Side-chain swaps in a nanobody against a GntR family regulator

A tyrosine one residue short of the C terminus marks this site, where the target's last helix meets a loop and a neighboring helix bearing valine and isoleucines. The target is a GntR family transcriptional regulator from Bacillales, and the binder is a nanobody. Every verdict on binding, like every structure, is computed rather than measured.

Target sequence: MIKRVQFDNRNLYERVYIYLRDKIVLNQLPPGSRINYEELIEELGVSKTPLRDAINRLQQEGLIEVKPRSGTFVSIPKVKDIIEIYDVRKALESQAVQLASQRIPKIELESLLREAEHAEAEIKNGNVESFFQADRRLHRTIIQYSDNRRLITFMNTLELQIKWFGIIIAKNSDRPLQANDMHKRFLIAMYNSKIDEAKKLMEEHIEEIKLYTVADYS

Starting nanobody: QVQLQESGGGLVQPGGSLRLSCAASGFTINFYIMGWFRQAPGKEREFVAASLSLIGKTNYADSVKGRFTISTDNAKNTVYLQMNSLNSGDTAVYYCAASEYLGIELMRKGKEVYWGQGTQVTVSS

Co-folded model of the target and the binder:
Amino acid sequence: MIKRVQFDNRNLYERVYIYLRDKIVLNQLPPGSRINYEELIEELGVSKTPLRDAINRLQQEGLIEVKPRSGTFVSIPKVKDIIEIYDVRKALESQAVQLASQRIPKIELESLLREAEHAEAEIKNGNVESFFQADRRLHRTIIQYSDNRRLITFMNTLELQIKWFGIIIAKNSDRPLQANDMHKRFLIAMYNSKIDEAKKLMEEHIEEIKLYTVADYS
Amino acid sequence: QVQLQESGGGLVQPGGSLRLSCAASGFTINFYIMGWFRQAPGKEREFVAASLSLIGKTNYADSVKGRFTISTDNAKNTVYLQMNSLNSGDTAVYYCAASEYLGIELMRKGKEVYWGQGTQVTVSS
């Protein structure tokens, strides 16, 4: 029988990690911000050990940079990292479309299309939040329906940074409308079993996002 | 190892033109924001121009807009500054700069950038 006092310590580390991760990714701690250890220890009611472990993980994930004698900071995204992540994303999500087309129910595609249509209406009313929610669900759903555990795992490692980039660079309502049009187009292609067309549209969509991500933030 | 080698500086008459070159090694300029700064005697180093060649986006200081053009040759891994209609206020040491970070603001402030050694441009009567 395995009953562990150690569960509480692992749970604490995980909660600290998720708390910091979410503040960074949602831009509540912007790129370049200093991380204040003493404030976090007091706010979260934790010792230095789970906090340092959480920070080490965030550093390995590229969200935090430790500068000797200067402090600990939220990372500033690098142009090359964005390009590389989106290049990998394009290859894997194109393959996910191929695999998911054999598995995704038409009722699920209809649900994603209704969300994209709702997001379009909201963008035209000046509200982009529905688009970001629809975008994340659409890509995640296609990846999950690929039923390829390796592909899903690889995409999960990128999802955090992809979300982060999207939130940091949200400045122009024209970009969400263009991206949403691409969502509708490749969903319709998938619905009509035009798999080669759907793959091509997904690749074009990811390439577009890559280029305007670096352009709009620059 | 990031290295930047400027060339093309020299003496030029007012109204003349010069083309500066910056050959980069140790990285691909396509993945960097490339820029030019200048420093006149007794003054602080100031931003001149920047380019992100992947998307063809450029940014210029107001004092050089319309007279200077930044460009790149990705095959030669080289960035250029074409300087036209030069005047005495353009006399300075010109520095090539490279930033691996997203966002023009760090480049414009000269923060978190790699520097070349500089090349002298003198506009004299």
């Amino acid at each position: 029988m395995i009953k562990r006092v150690q569960f509480d310590n692992r749970n604490l580390y995980e909660r600290v990690y998720i708390y910091l991760r979410d503040k960074i990714v949602l831009n509540q701690l912007p790129p370049g911000s200093r991380i204040n250890y003493e404030e976090l220890i007091e706010e979260l009611g934790v010792s230095k050990t789970p906090l340092r472990d959480a920070i080490n993980r965030l550093q390995q994930e590229g969200l935090i940079e430790v500068k000797p004698r200067s402090g600990t900071f939220v990372s500033i995204p690098k142009v090359k990292d964005i390009i590389e992540i989106y290049d990998v994303r394009k290859a894997l999500e194109s393959q996910a479309v191929q695999l998911a087309s054999q598995r995704i129910p038409k009722i699920e595609l209809e649900s994603l299309l209704r969300e994209a249509e709702h997001a379009e209406a909201e963008i035209k009313n000046g509200n982009v939040e529905s688009f970001f929610q629809a975008d994340r669900r659409l890509h995640r759903t296609i990846i999950q329906y690929s039923d390829n555990r390796r592909l899903i795992t690889f995409m999960n490692t990128l999802e955090l940074q992809i979300k982060w980039f999207g939130i940091i660079i949200a400045k122009n309502s024209d970009r969400p409308l263009q991206a949403n049009d691409m969502h509708k187009r490749f969903l319709i292609a998938m619905y009509n079993s035009k798999i080669d067309e759907a793959k091509k549209l997904m690749e074009e969509h990811i390439e577009e996002i890559k280029l305007y991500t670096v352009a709009d933030y620059s | 190892q990031v290295q930047l080698q400027e060339s093309g500086g020299g003496l030029v008459q007012p109204g003349g033109s010069l083309r500066l070159s910056c050959a980069a090694s140790g990285f691909t300029i396509n993945f960097y924001i490339m820029g030019w700064f200048r420093q006149a005697p007794g003054k602080e180093r100031e931003f001149v121009a920047a380019s992100l060649s992947l998307i063809g986006k450029t940014n210029y200081a107001d004092s050089v807009k319309g007279r200077f053009t930044i460009s790149t040759d990705n095959a030669k891994n080289t960035v250029y500054l074409q300087m036209n209609s030069l005047n005495s206020g353009d006399t300075a040491v010109y520095y090539c700069a490279a930033s691996e970070y997203l966002g023009i603001e760090l480049m414009r402030k000269g923060k978190e950038v790699y520097w070349g050694q500089g090349t002298q441009v003198t506009v004299s009567s």

Numbering runs sequentially along each chain, not by an antibody scheme. The nanobody meets the site through CDR1, CDR2 and CDR3, and all swaps are in these loops. Each variant is made from and compared with the incumbent, the best design so far.

Variant 1 is Leu54→Phe/Tyr101→Gly. Leu54 in CDR2 rests against target Ile83, and Tyr101 in CDR3 against target Ile76 and Lys78. Predicted binding is weaker, so the starting design stays. The variant cannot be placed reliably on the target. Glycine may cost both packing and loop rigidity, but the swaps are not tested separately.

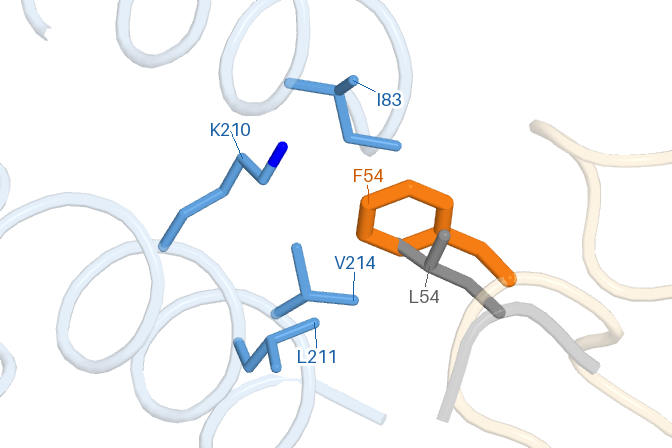
Leu54→Phe near target Ile83, Lys210, Leu211 and Val214, with the old side chain gray, the new one orange and target residues blue. Each close-up shows one of several predicted models, with close polar atoms joined by dashes; some don't hold up in repeat predictions, and the text doesn't count them.

Variant 2, Glu100→Arg/Ile104→Val, changes CDR3. Glu100 forms a salt bridge with target Lys78 and a backbone hydrogen bond with Val79, while Ile104 touches target Ser218. The pair is computed to be unfavorable and is dropped. No dependable binding geometry emerges. A plausible cause is the charge reversal, which would put arginine beside a lysine.

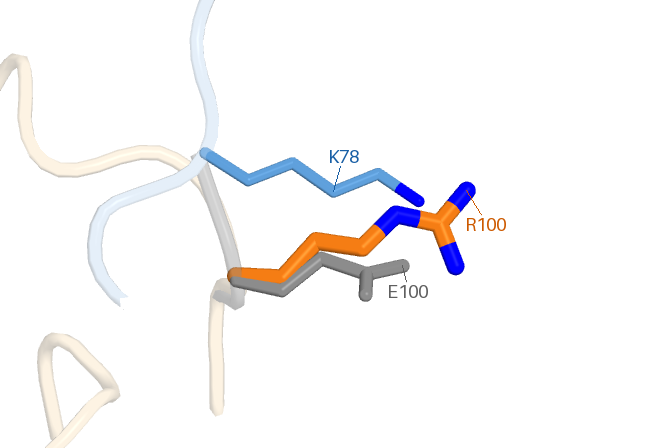
Glu100→Arg beside target Lys78, with the variant overlaid on the earlier design's pose.

Variant 3 is Leu52→Asn/Leu102→Tyr. Leu52 in CDR2 touches target Val214. Leu102 in CDR3 sits in a pocket of target Pro77, Val79, Ile82, Val214 and Tyr217, its backbone hydrogen-bonded to that of Pro77. The modelled interaction gets weaker, and the incumbent stands. The new arrangement is uncertain. Tyrosine may be too large for the pocket, or asparagine too polar for its neighbor.

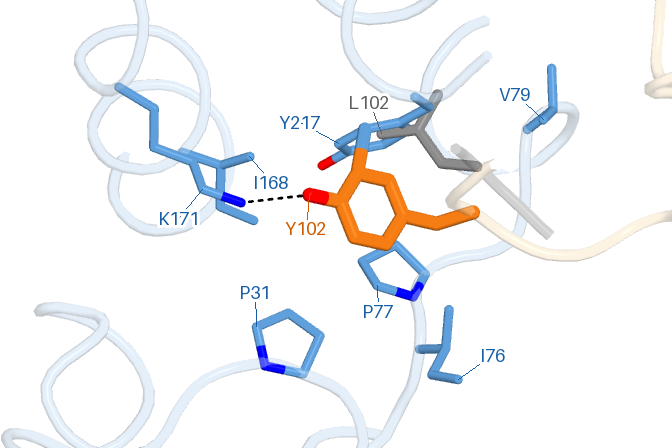
Leu102→Tyr among target residues including Ile76, Pro77, Val79 and Tyr217.

Variant 4, Ile55→Met/Leu102→Ile, changes the same pocket leucine and a CDR2 isoleucine that lies on target Val214 and Ala215. Predicted binding is about the same, and neither swap is kept. Met55 touches target Leu211 and Ala215, while Ile102 retains the pocket contacts except Val214. Both positions seem to tolerate some reshaping of a nonpolar side chain.

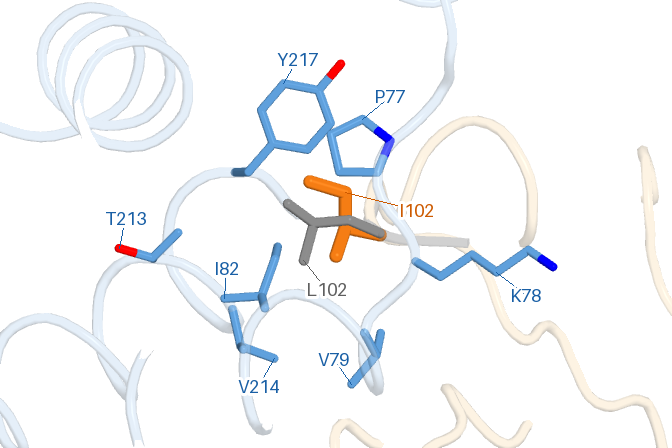
Leu102→Ile among target residues including Pro77, Val79, Ile82, Val214 and Tyr217.

Variant 5 is Leu102→Val/Gly103→Val. Leu102 occupies the pocket, and Gly103 only grazes target Tyr217 and Ser218. Predicted binding is stronger, making this the incumbent. Val102 keeps all the leucine's contacts, and Val103 reaches target Ile76. Binder Leu52 gains target Val79, Leu54 gains Val214, and Lys57 hydrogen-bonds to Ser218, though binder Ile104 loses its packing there. The added nonpolar surface and a small resettling of the loops may explain the gain, which belongs to the pair.

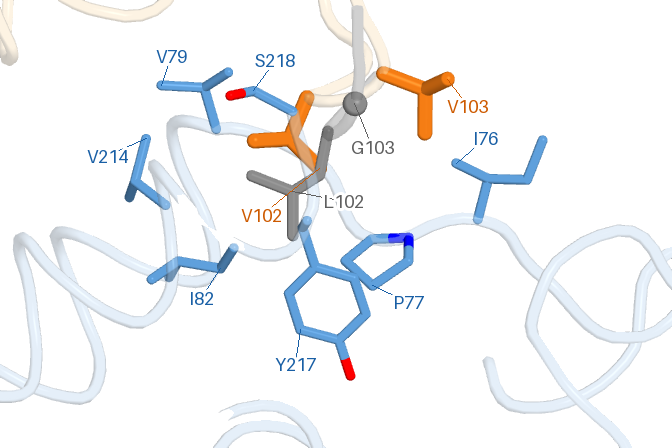
Leu102→Val/Gly103→Val with target Ile76, Pro77, Val79, Ile82, Val214, Tyr217 and Ser218.

Variant 6 is Ile55→His/Ile104→Trp. Ile55 now lies against target Leu211, Val214 and Ala215, while Ile104 just brushes Ser218. These swaps are expected to hurt and are discarded. Trp104 settles against target Ser218, and binder Lys57 and Val103 gain contacts. However, His55 and binder Leu54 both lose target Val214, and the salt bridge from binder Glu112 to target Lys67 disappears. Histidine probably suits this nonpolar helix face poorly, though the bulky tryptophan could also contribute.

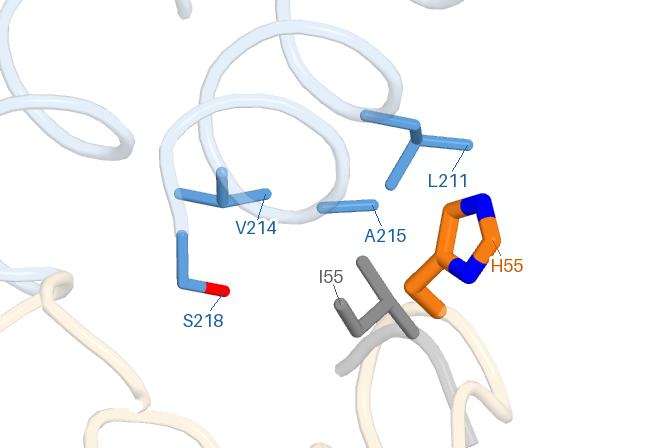
Ile55→His beside target Leu211, Val214, Ala215 and Ser218.

Variant 7, Tyr32→Arg/Ile55→Asn, replaces the same helix-facing isoleucine and a CDR1 tyrosine that scarcely reaches target Val79. The modelled interaction gets much weaker, and the incumbent remains. There is no trustworthy complex to inspect. A polar amide on the nonpolar helix face is a likely liability, but the new charge at position 32 may matter too.

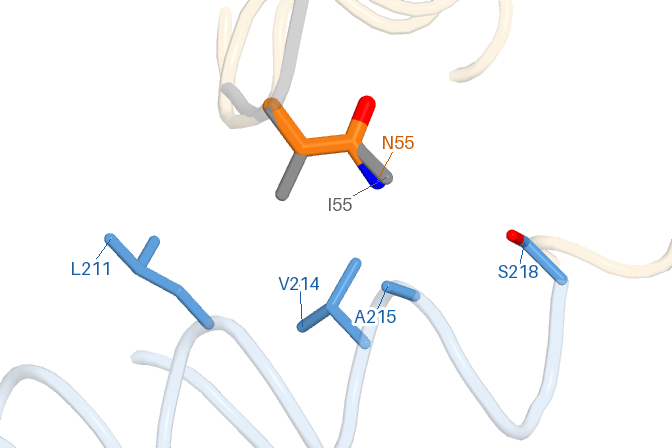
Ile55→Asn overlaid on the earlier design's pose, near target Leu211, Val214, Ala215 and Ser218.

Variant 8 is Leu106→His alone, at a CDR3 position now in only marginal contact with target Ile76. The swap is computed to be unfavorable and is left behind. Histidine is just as marginal, and binder Ile104 regains target Ser218, so the contacts do not explain the result.

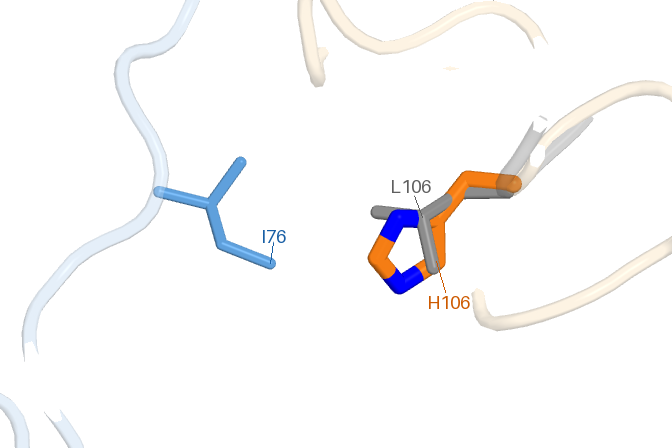
Leu106→His near target Ile76.

Variant 9 is Phe31→Thr/Val103→Ile. Phe31 in CDR1 leans on target Lys80 and Ile83, and Val103 on target Ile76. The modelled interaction gets stronger, and both swaps carry forward. Each new residue keeps its predecessor's partners, leaving the cause unclear. Position 31 apparently needs no ring, and isoleucine may cover target Ile76 more fully.

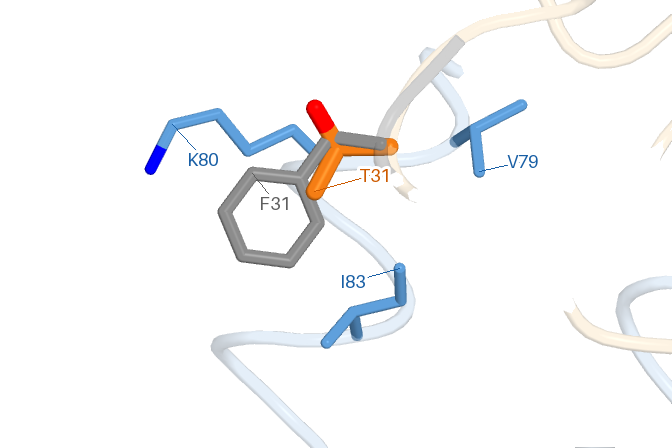
Phe31→Thr beside target Val79, Lys80 and Ile83.

Variant 10, Tyr32→Trp, enlarges the residue that skims target Val79. Predicted binding is weaker, so tyrosine stays. Tryptophan makes the same glancing contact, and the interface offers no explanation. An effect on the nanobody's own loop packing is possible.

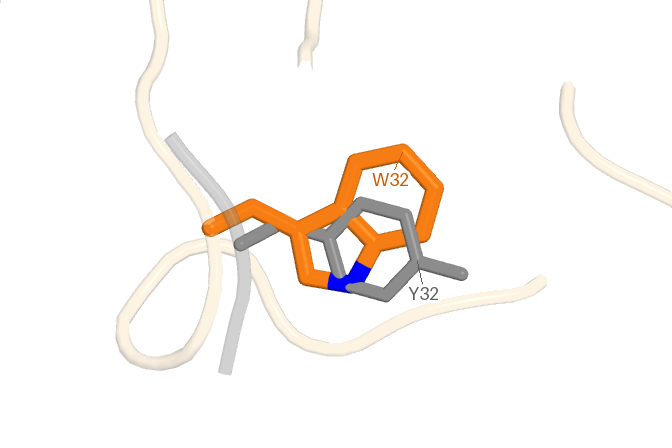
Tyr32→Trp, with no target residue close enough to be drawn.

Variant 11 is Thr31→Pro/Ile55→Val/Val102→Leu. Thr31 touches target Lys80 and Ile83, Ile55 covers Leu211, Val214 and Ala215, and Val102 occupies the pocket. The combination is computed to be strongly unfavorable and is dropped. Its placement on the target is unreliable. Proline restricts the backbone and could distort CDR1, while leucine undoes part of variant 5, but no swap can be singled out.

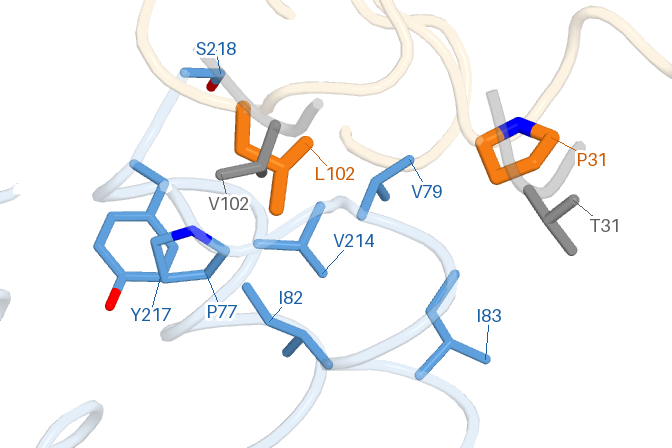
Thr31→Pro/Val102→Leu with target residues including Pro77, Val79, Ile82, Ile83 and Tyr217.

Variant 12 is Leu54→Tyr, where the leucine touches target Ile83, Leu211 and Val214. This swap is expected to help and enters the incumbent. Tyr54 keeps Ile83 and Leu211, gives up Val214, and both lies against and hydrogen-bonds to target Lys210. Binder Lys57 gains a hydrogen bond to the target's Ala215 backbone and Ile104 regains Ser218, while binder Ile55 loses Leu211. Tyrosine probably suits this mixed surface because its ring covers nonpolar atoms and its hydroxyl offers the lysine a polar partner.

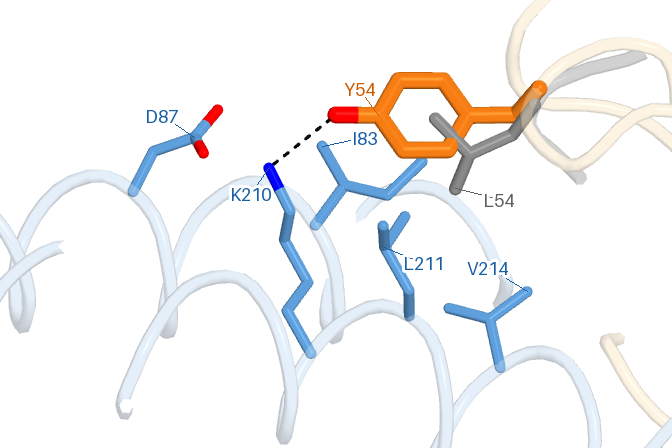
Leu54→Tyr among target Ile83, Asp87, Lys210, Leu211 and Val214.

Variant 13 is Ile55→Val/Tyr101→Phe/Met107→Phe. Ile55 touches target Val214 and Ala215, Tyr101 touches Ile76 and Lys78, and Met107 in CDR3 has no lasting target contact. The set is computed to be favorable, and all three swaps are kept. Val55 adds target Leu211, Phe101 retains its partners, and Phe107 still has none. Backbone hydrogen bonds appear from binder Val102 to target Ser218 and from binder Ile104 to target Tyr217, which binder Ile103 now also touches. Binder Thr31 loses target Lys80, and Leu52 loses Val214. A closer fit to the target's C terminus may be the benefit, though its source is not isolated. Val55 also appears in variant 11, so its company evidently matters.

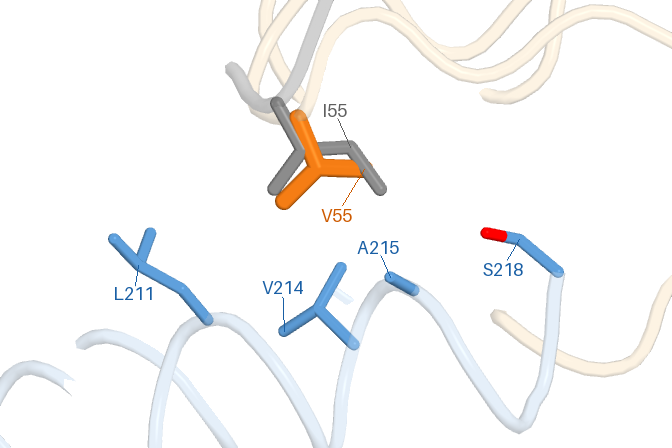
Ile55→Val beside target Leu211, Val214, Ala215 and Ser218.

Variant 14 is Thr31→Tyr/Tyr54→Glu. Both old residues touch target Ile83, and Tyr54 also engages Lys210 and Leu211. Predicted binding is far weaker, leaving the incumbent in place. Tyr31 adds target Lys80 and binder Leu52 recovers Val214, but Glu54 keeps only Ile83 and forms no salt bridge with Lys210. Losing the ring and hydrogen bond at position 54 is the likelier cause, although Tyr31 may share the cost.

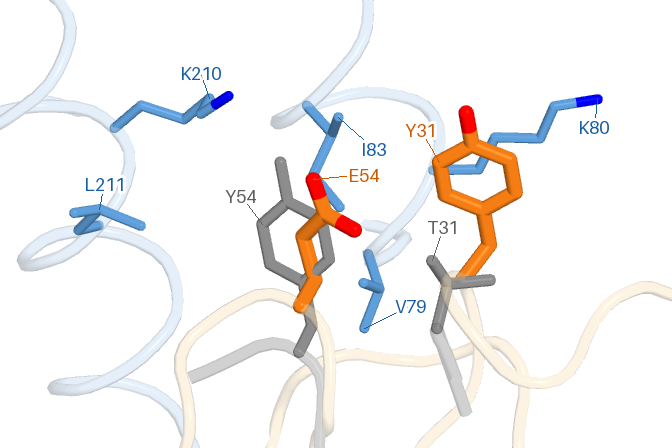
Thr31→Tyr/Tyr54→Glu with target Val79, Lys80, Ile83, Lys210 and Leu211.

Variant 15, Glu105→Tyr, changes a CDR3 residue that only grazes target Tyr217. The swap is expected to hurt greatly and is not kept. Tyr105 finds no steady partner, and target Ser218 loses both its packing with binder Lys57 and its backbone hydrogen bond with binder Val102. Glutamate may therefore act indirectly, supporting the loop shape that receives the target's tail.

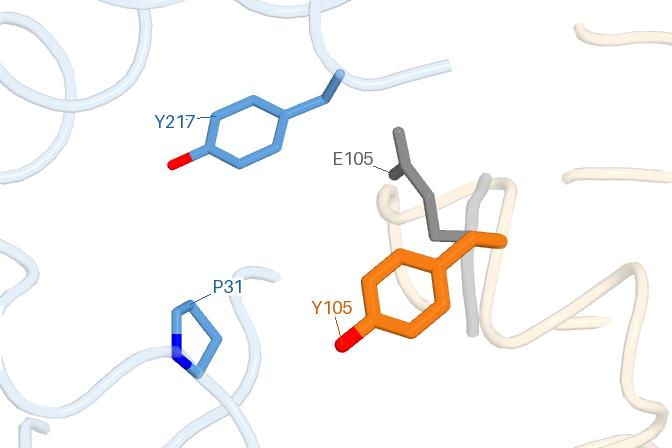
Glu105→Tyr near target Pro31 and Tyr217.

The best design overall is variant 13, which differs from the start by Phe31→Thr/Leu54→Tyr/Ile55→Val/Tyr101→Phe/Leu102→Val/Gly103→Ile/Met107→Phe. Its predicted binding is far stronger than the starting nanobody's, and its interface is modelled with confidence.

Final nanobody: QVQLQESGGGLVQPGGSLRLSCAASGFTINTYIMGWFRQAPGKEREFVAASLSYVGKTNYADSVKGRFTISTDNAKNTVYLQMNSLNSGDTAVYYCAASEFVIIELFRKGKEVYWGQGTQVTVSS

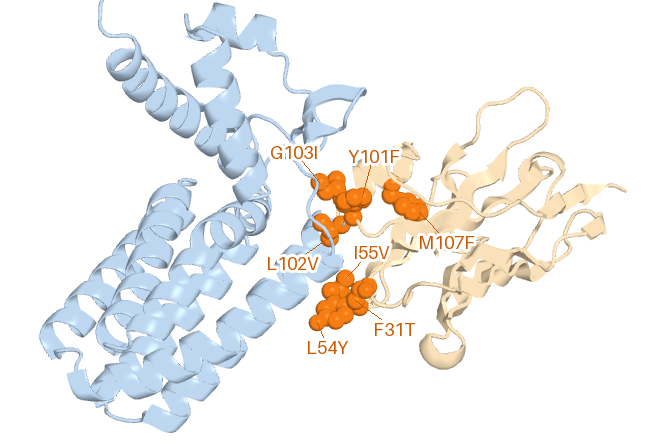
The whole final complex, with the target pale blue, the binder pale orange and side chains that differ from the start as orange spheres.

Against this target, the predictions favor a CDR3 that combines nonpolar packing with backbone hydrogen bonds to target Pro77, Val79, Tyr217 and Ser218. At its center is a compact aliphatic residue, Val102, in the pocket beside target Tyr217. Binder Phe101, Ile103 and Leu106 cover target Ile76, while binder Glu100 and Glu112 pair with target Lys78 and Lys67, respectively.

In CDR2, they favor tyrosine at 54, spanning target Ile83, Lys210 and Leu211, and a nonpolar residue such as valine at 55 on the last helix. Binder Leu52, Lys57 and Asn59 gather around target Ser218. In CDR1, threonine at 31 is enough to meet target Ile83.

The predictions disfavor designs with polar residues at 52 or 55, glutamate at 54, arginine at 100, glycine at 101, tyrosine at 102 or proline at 31, although each of these comes only alongside other swaps. Single swaps argue more directly for keeping binder Tyr32, Leu106 and especially Glu105, where the replacements tried weaken predicted binding even though the original residues hardly touch the target at the time.